# Reading a nanobody interface, swap by swap

A glutamate sits on a short loop of the target, beside an isoleucine and near strands bearing several other hydrophobic side chains. The site belongs to a Robiginitalea nicotinic acid mononucleotide adenyltransferase, possibly a single domain of it.

Target: MKRLILILLIVPGLMLAQQKRDAKLLEDENLIQAVYYHPNGEISQVGTFNLQGQLHGDWISYSENGEKLSMGSYLNGEKDGKWFFWDKGILREVDYEKNLIASVQEWKEGTRLAVNR

Starting nanobody: QVQLVETGGGLVQAGGSLRLSCAASGRAFRYLNIAWFRQAPGTEREFVALITTGGSTNYADSVKGRFVISRDNDKNMAYLQMNSLKSEDTAIYYCGAIYLLDVRRARRAGNYNYWGQGTQVTVSS

Co-folded model of the target and the binder:
Amino acid sequence: MKRLILILLIVPGLMLAQQKRDAKLLEDENLIQAVYYHPNGEISQVGTFNLQGQLHGDWISYSENGEKLSMGSYLNGEKDGKWFFWDKGILREVDYEKNLIASVQEWKEGTRLAVNR
Amino acid sequence: QVQLVETGGGLVQAGGSLRLSCAASGRAFRYLNIAWFRQAPGTEREFVALITTGGSTNYADSVKGRFVISRDNDKNMAYLQMNSLKSEDTAIYYCGAIYLLDVRRARRAGNYNYWGQGTQVTVSS
């Protein structure tokens, strides 16, 4: 496990505090949806928080050009379940359990490259 | 900050066809999943069709095989091609947009971020 060093572990609180945002309460789900923007006005992130202000639910991030950079879920502030990261033509699938990396799988142009066991 | 405008509604005879358009203003269209809902008098808005940002589609059982949803991100447009129309298809049709996709969330009108004003479709016998 764990020789995996180039997974982008973005510190959400710091990045989110520095960006403009729009928020909407999803009352039926007890979630607060937030949309964040790059300086150029394009969307940088969309996701949800629980009512305690923790990252919770689905999150997607985008480059300044609108390309998807990451997608996955948080459970009460911690990455959980399957996450996708796109970097320079490589798709990295990471399975998280309470912020800990459980496995990694990489793909390029639909071809599997590596499996971290 | 997205405005949606539906066009293409009207009166059509049963068995006929109609194409609805949903024009989006603003820069966010490519980030939004787009759906059509419809509402007949005295009912709640009913899910009709969904197209995701990636182009995947999902349909209500009552319209599957007759309706086709599509999108053109370059033109900020979504479309609903309605074929083999029945009197039960008579309703106001609404275009809705939603950022985060979850199967249950996408079928509930209350979860949508933006709505158009609607366009009337009337199917006569």

All structures and binding outcomes here are computed, not measured. Numbering runs sequentially along each chain, without an antibody scheme. Swaps are always in the nanobody, and each variant is compared with the reference, the best design so far.

## 1. Arg27 to Lys, Gly110 to Trp

Assume both swaps are introduced. Is binding predicted to drop?

Prediction: Yes, it drops. In CDR1, Arg27 forms a salt bridge with the target's Glu42, which the shorter lysine only grazes. In CDR3, Trp110 adds a backbone hydrogen bond to target Lys24 and touches Asp28, but the pair still loses out.

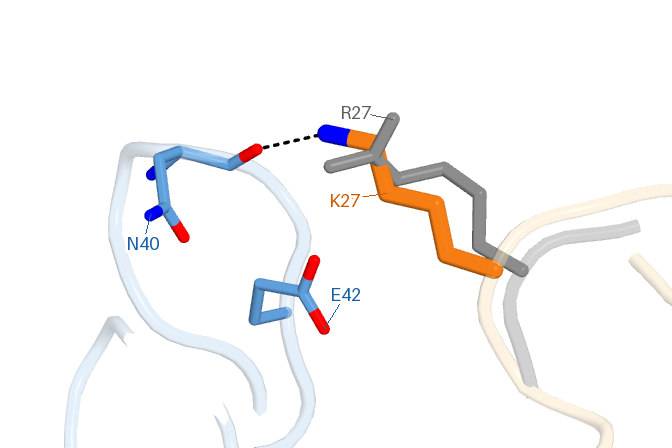
Arg27 to Lys near Asn40 and Glu42, with the old side chain gray, the new one orange and target residues blue. These views use one predicted model apiece and draw its polar contacts as dashes; some don't hold up in repeat predictions, and the text doesn't count them.

## 2. Leu100 to Tyr, Ala109 to Pro

Do these CDR3 swaps improve predicted recognition?

Prediction: Yes, recognition improves. Leu100 lies against target Val46, Gly47 and Ile60, while the larger tyrosine spans Asp58, Trp59, Ile60 and Met71. Position 109 makes no lasting contact either way, though proline may stiffen the loop. Both swaps enter the reference.

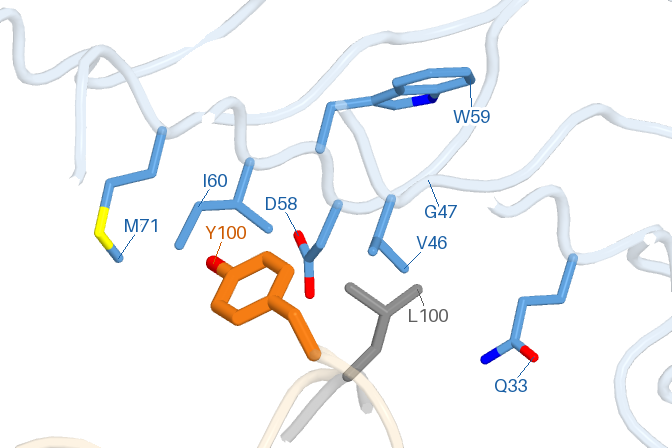
Leu100 to Tyr near target Val46, Trp59, Ile60 and Met71.

## 3. Asn113 to Tyr

Does this CDR3 swap help, hurt or change nothing?

Prediction: It hurts. Tyrosine keeps asparagine's hydrogen bond to target Gln33 and adds contact with Lys24 and Leu26. Nanobody Arg108 loses its packing against Glu29, so the ring may disturb the loop.

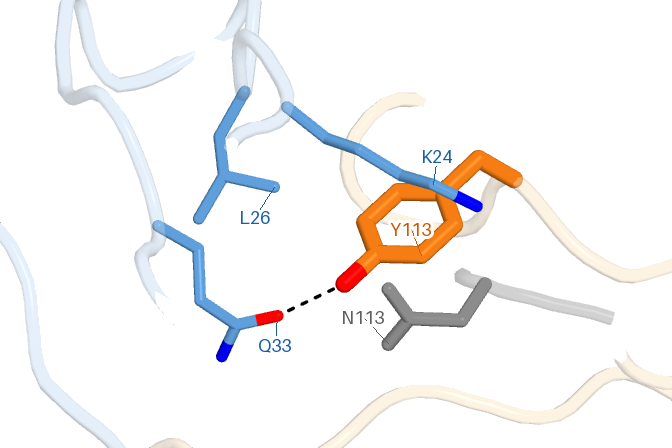
Asn113 to Tyr near target Lys24, Leu26 and Gln33.

## 4. Arg108 to Gly

Suppose this CDR3 arginine becomes glycine. Is binding expected to fall?

Prediction: Yes, it falls. Arg108 rests against the target's helical Glu29 and pairs with its negative charge. Glycine can do neither.

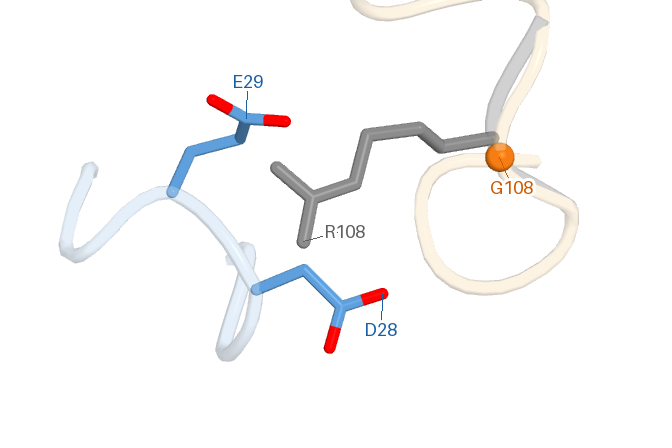
Arg108 to Gly near target Asp28 and Glu29.

## 5. Tyr31 to Ser, Gly110 to Pro

Does this pair improve modelled recognition?

Prediction: No, it becomes far worse, with no reliable bound arrangement. CDR1's Tyr31 hydrogen-bonds to target Glu42 and nestles against Ile43, Tyr62 and Gly66, too much for serine to cover. Proline may also distort Gly110's backbone bond to target Lys24.

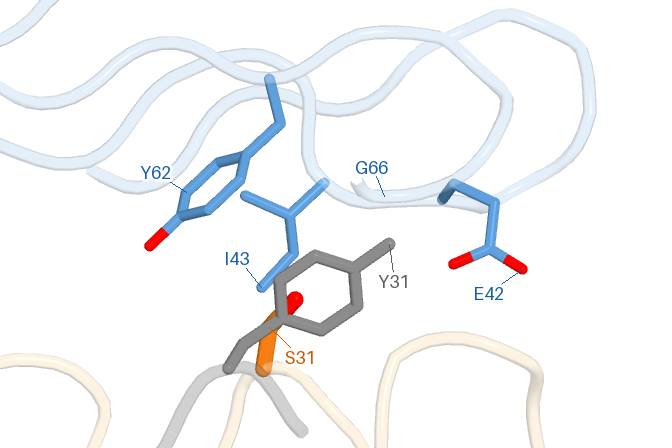
Tyr31 to Ser near target Glu42, Ile43, Tyr62 and Gly66.

## 6. Tyr99 to Phe, Tyr100 to Thr

Rate these CDR3 swaps: helpful, harmful or neutral?

Prediction: Harmful. Phe99 preserves tyrosine's contacts with target Val35, Ile43 and Val46, but Thr100 gives up the patch around Trp59. Nanobody Arg108 also loses its salt bridge. Threonine is the likelier culprit, though neither swap is isolated.

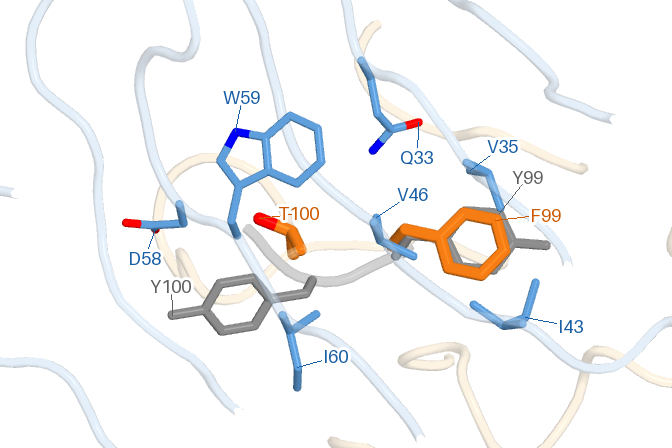
Tyr99 to Phe and Tyr100 to Thr near target Val35, Ile43, Val46 and Trp59.

## 7. Arg27 to Gly, Asn111 to Lys

Assume both are made. Is binding predicted to weaken?

Prediction: Yes, sharply, and the nanobody cannot be placed with confidence. Glycine removes the salt bridge to target Glu42, while lysine replaces a CDR3 asparagine hydrogen-bonded to Glu29. Either could be responsible.

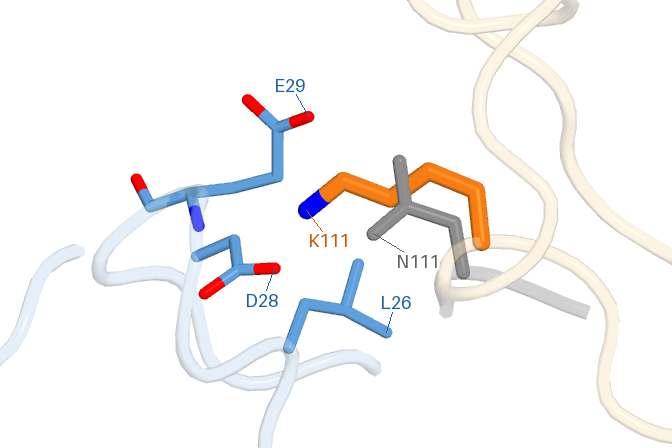
Asn111 to Lys, overlaid on the reference pose, near target Leu26, Asp28 and Glu29.

## 8. Tyr100 to Phe, Gly110 to Leu

Is recognition expected to improve with these swaps?

Prediction: No, it worsens greatly, and the docking is uncertain. Phenylalanine keeps the ring that covers target Trp59 and Ile60 but lacks the hydroxyl. Leucine may crowd the backbone beside target Lys24. Their effects cannot be separated.

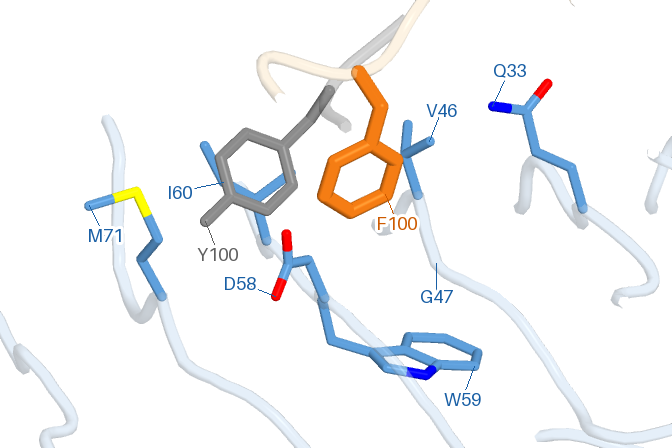
Tyr100 to Phe near target Asp58, Trp59, Ile60 and Met71.

## 9. Tyr112 to Trp

Does a larger ring at this CDR3 position help, hurt or leave things level?

Prediction: It hurts badly, leaving no trustworthy pose. Tyr112 only brushes target Lys24, so contacts do not explain this. Extra bulk may upset the loop's shape.

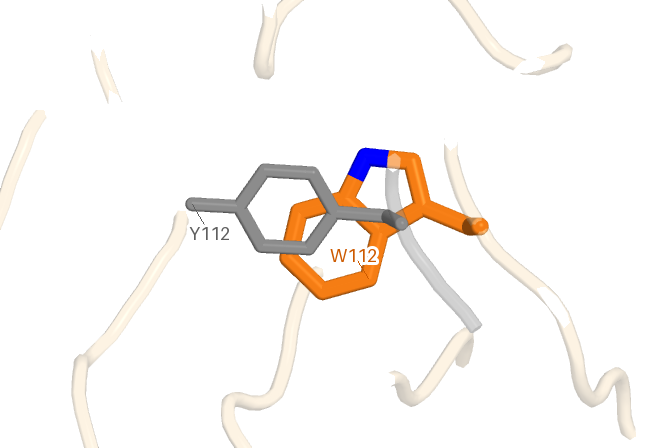
Tyr112 to Trp, with no target residue near enough to draw.

## 10. Tyr31 to Phe

Suppose only this hydroxyl is removed. Is binding expected to drop?

Prediction: Yes, steeply, and no convincing complex emerges. Phenylalanine could still lie against target Ile43 and Tyr62, but its side chain cannot hydrogen-bond to Glu42. This lone swap suggests that the bond is crucial.

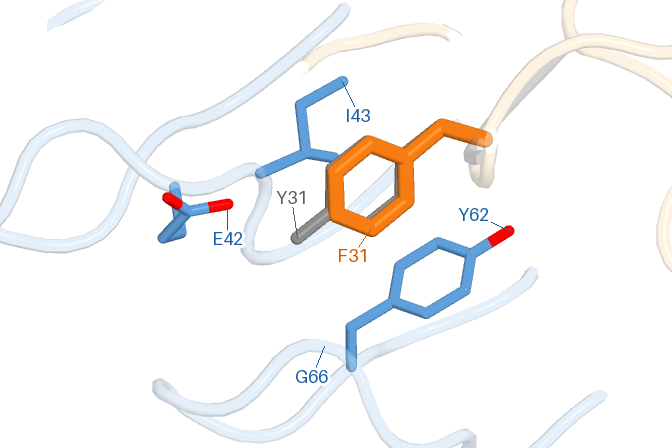
Tyr31 to Phe, overlaid on the reference pose, near target Glu42, Ile43 and Tyr62.

## 11. Tyr31 to Leu, Tyr99 to Glu

Does replacing both tyrosines improve predicted recognition?

Prediction: No, it is far worse, without a dependable pose. Leucine also cannot supply the bond to target Glu42, and glutamate brings charge where a ring meets Val35, Ile43 and Val46.

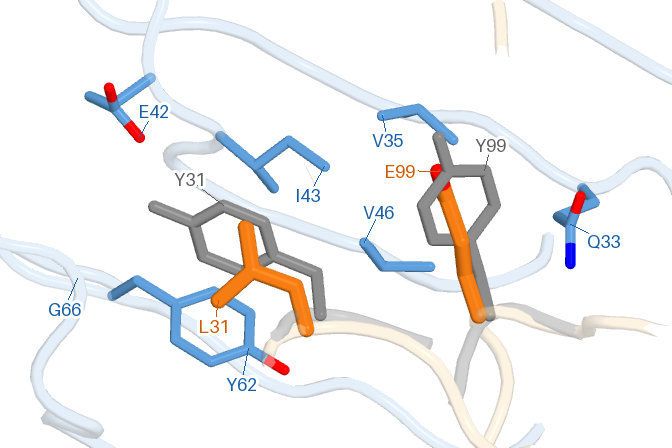
Tyr31 to Leu and Tyr99 to Glu, overlaid on the reference pose, near target Val35, Glu42, Ile43 and Val46.

## 12. Arg27 to His, Tyr99 to Lys

Rate this pair: helps, hurts or neutral?

Prediction: It hurts greatly, and the placement is unresolved. Mostly uncharged histidine is a poor substitute in the salt bridge to target Glu42. Lysine probably suits the greasy patch around Val35 badly as well.

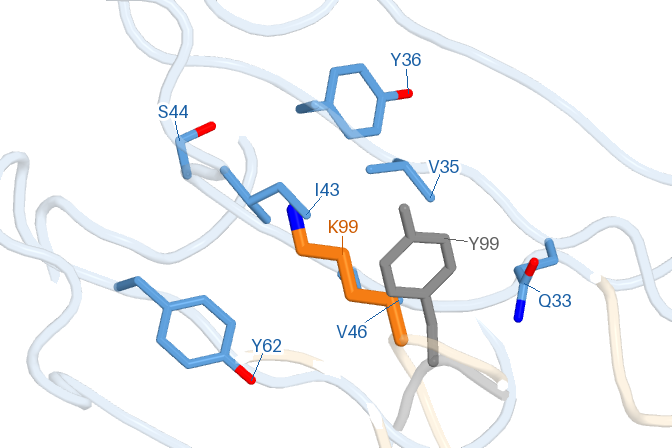
Tyr99 to Lys, overlaid on the reference pose, near target Val35, Ile43 and Val46.

## 13. Ala28 to Leu, Ile34 to Met

Assume both CDR1 swaps are introduced. Is binding predicted to drop?

Prediction: No, it rises. Leu28 reaches the target's hydrophobic Ile43, which alanine does not, and nanobody Arg27 gains a hydrogen bond to the backbone of Asn40. Position 34 makes no lasting target contact, so leucine is the plausible but unproven cause. Both join the reference.

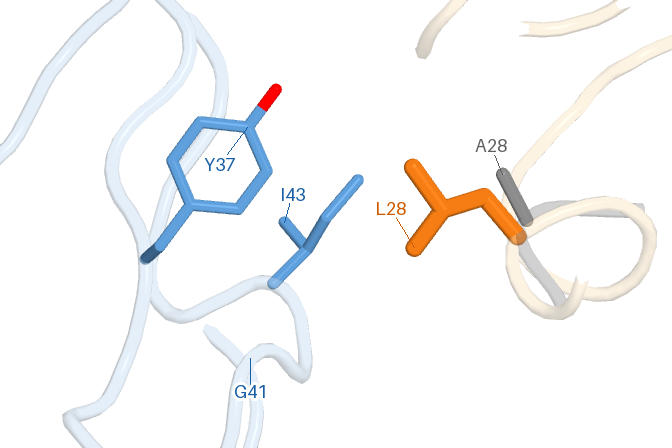
Ala28 to Leu near target Tyr37, Gly41 and Ile43.

## 14. Tyr112 to Ala

Does a small side chain here improve modelled recognition?

Prediction: Yes, it improves. Where tyrosine skims target Lys24, alanine hydrogen-bonds to it through the backbone, and nanobody Tyr100 extends to Val46. Less bulk seemingly lets the loop settle, consistent with the tryptophan result. The reference takes Ala112.

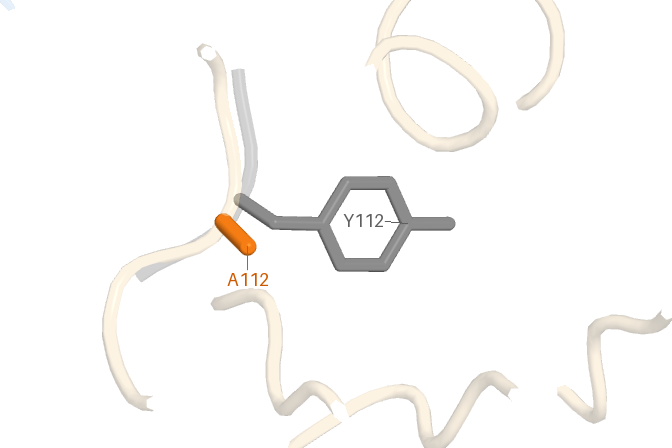
Tyr112 to Ala, with no target residue near enough to draw.

## 15. Tyr99 to Glu

On its own, does this swap help, hurt or change nothing?

Prediction: It hurts severely, with no credible docking. Target Val35, Ile43 and Val46 suit an aromatic ring and offer nothing to offset a buried charge, which probably explains the loss.

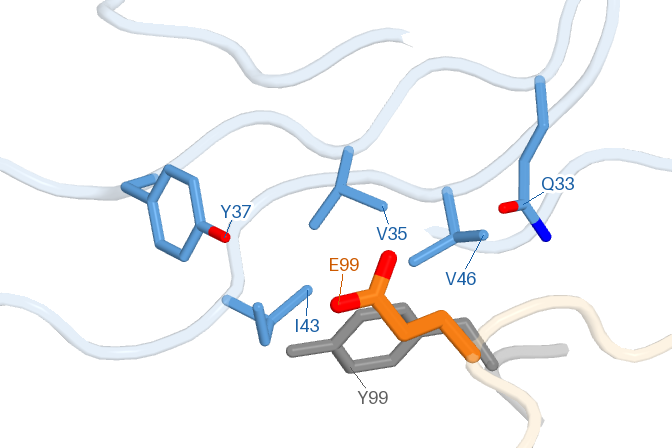
Tyr99 to Glu, overlaid on the reference pose, near target Val35, Ile43 and Val46.

## 16. Tyr99 to Gly, Arg104 to Leu

Suppose both CDR3 swaps are made. Is binding expected to fall?

Prediction: Yes, by a wide margin, and the pose is uncertain. Arg104 has only marginal contact with target Glu29, so stripping the ring from the Val35 patch is the likelier cause.

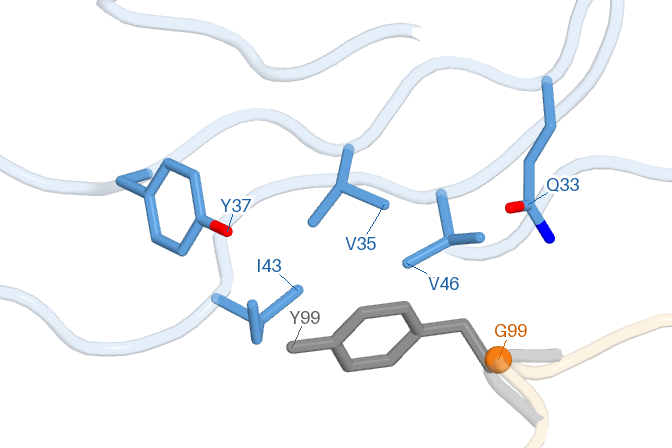
Tyr99 to Gly, overlaid on the reference pose, near target Val35, Ile43 and Val46.

## 17. Asn111 to Lys, Asn113 to Ser

Do these swaps improve predicted recognition?

Prediction: No, it is far worse. Lys111 trades a hydrogen bond to target Glu29 for a salt bridge but leaves Leu26, and Ser113 keeps the bond to Gln33. Meanwhile CDR1 loses contacts with target Asn40 and Gly66, suggesting that the whole nanobody shifts.

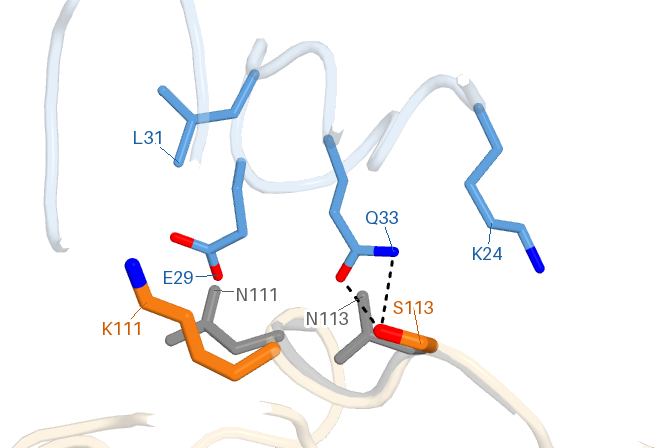
Asn111 to Lys and Asn113 to Ser, with the reference overlaid on the new pose, near target Lys24, Glu29 and Gln33.

## 18. Arg30 to Phe

Rate this CDR1 swap: helpful, harmful or neutral?

Prediction: Harmful. Both side chains touch target Gly66, but only arginine hydrogen-bonds to the backbone of Asn65. This loop appears to want a polar partner.

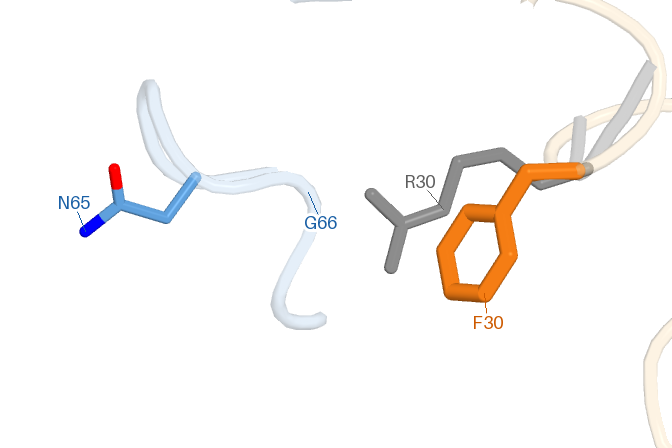
Arg30 to Phe near target Asn65 and Gly66.

## What the target wants

Variant 14 is the best overall, carrying Leu28, Met34, Tyr100, Pro109 and Ala112. Its modelled interface is confident, and its predicted binding is far better than the starting nanobody's.

Final nanobody: QVQLVETGGGLVQAGGSLRLSCAASGRLFRYLNMAWFRQAPGTEREFVALITTGGSTNYADSVKGRFVISRDNDKNMAYLQMNSLKSEDTAIYYCGAIYYLDVRRARRPGNANYWGQGTQVTVSS

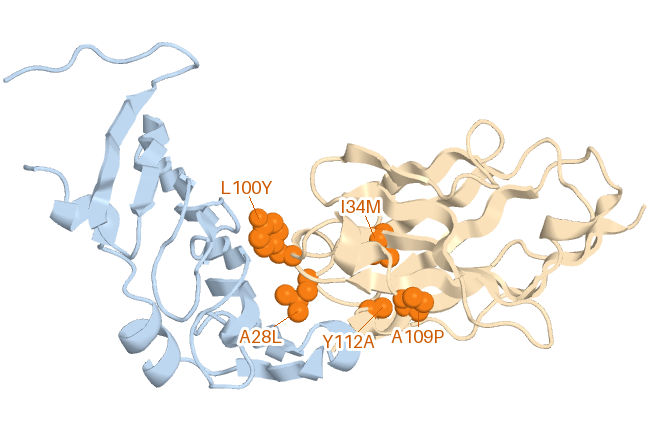
The final complex, with the target pale blue, the nanobody pale orange and side chains that differ from the start as orange spheres.

The predictions favor a hydrophobic center: nanobody Tyr99 over target Val35, Ile43 and Val46, Leu28 beside Ile43, and Tyr100 across Trp59, Ile60 and Met71. Around it, they favor nanobody Tyr31 and Arg27 gripping target Glu42, Arg30 bonding to Asn65, and Arg105 and Arg108 pairing with the acidic helix. Position 112 does best small, with asparagines kept at 111 and 113.

They argue against removing Tyr31's hydroxyl, putting charge at 99, enlarging 112 or 113, and stripping Arg30 or Arg108. Every variant that replaces Arg27 or Gly110 also fares worse, though always alongside another swap.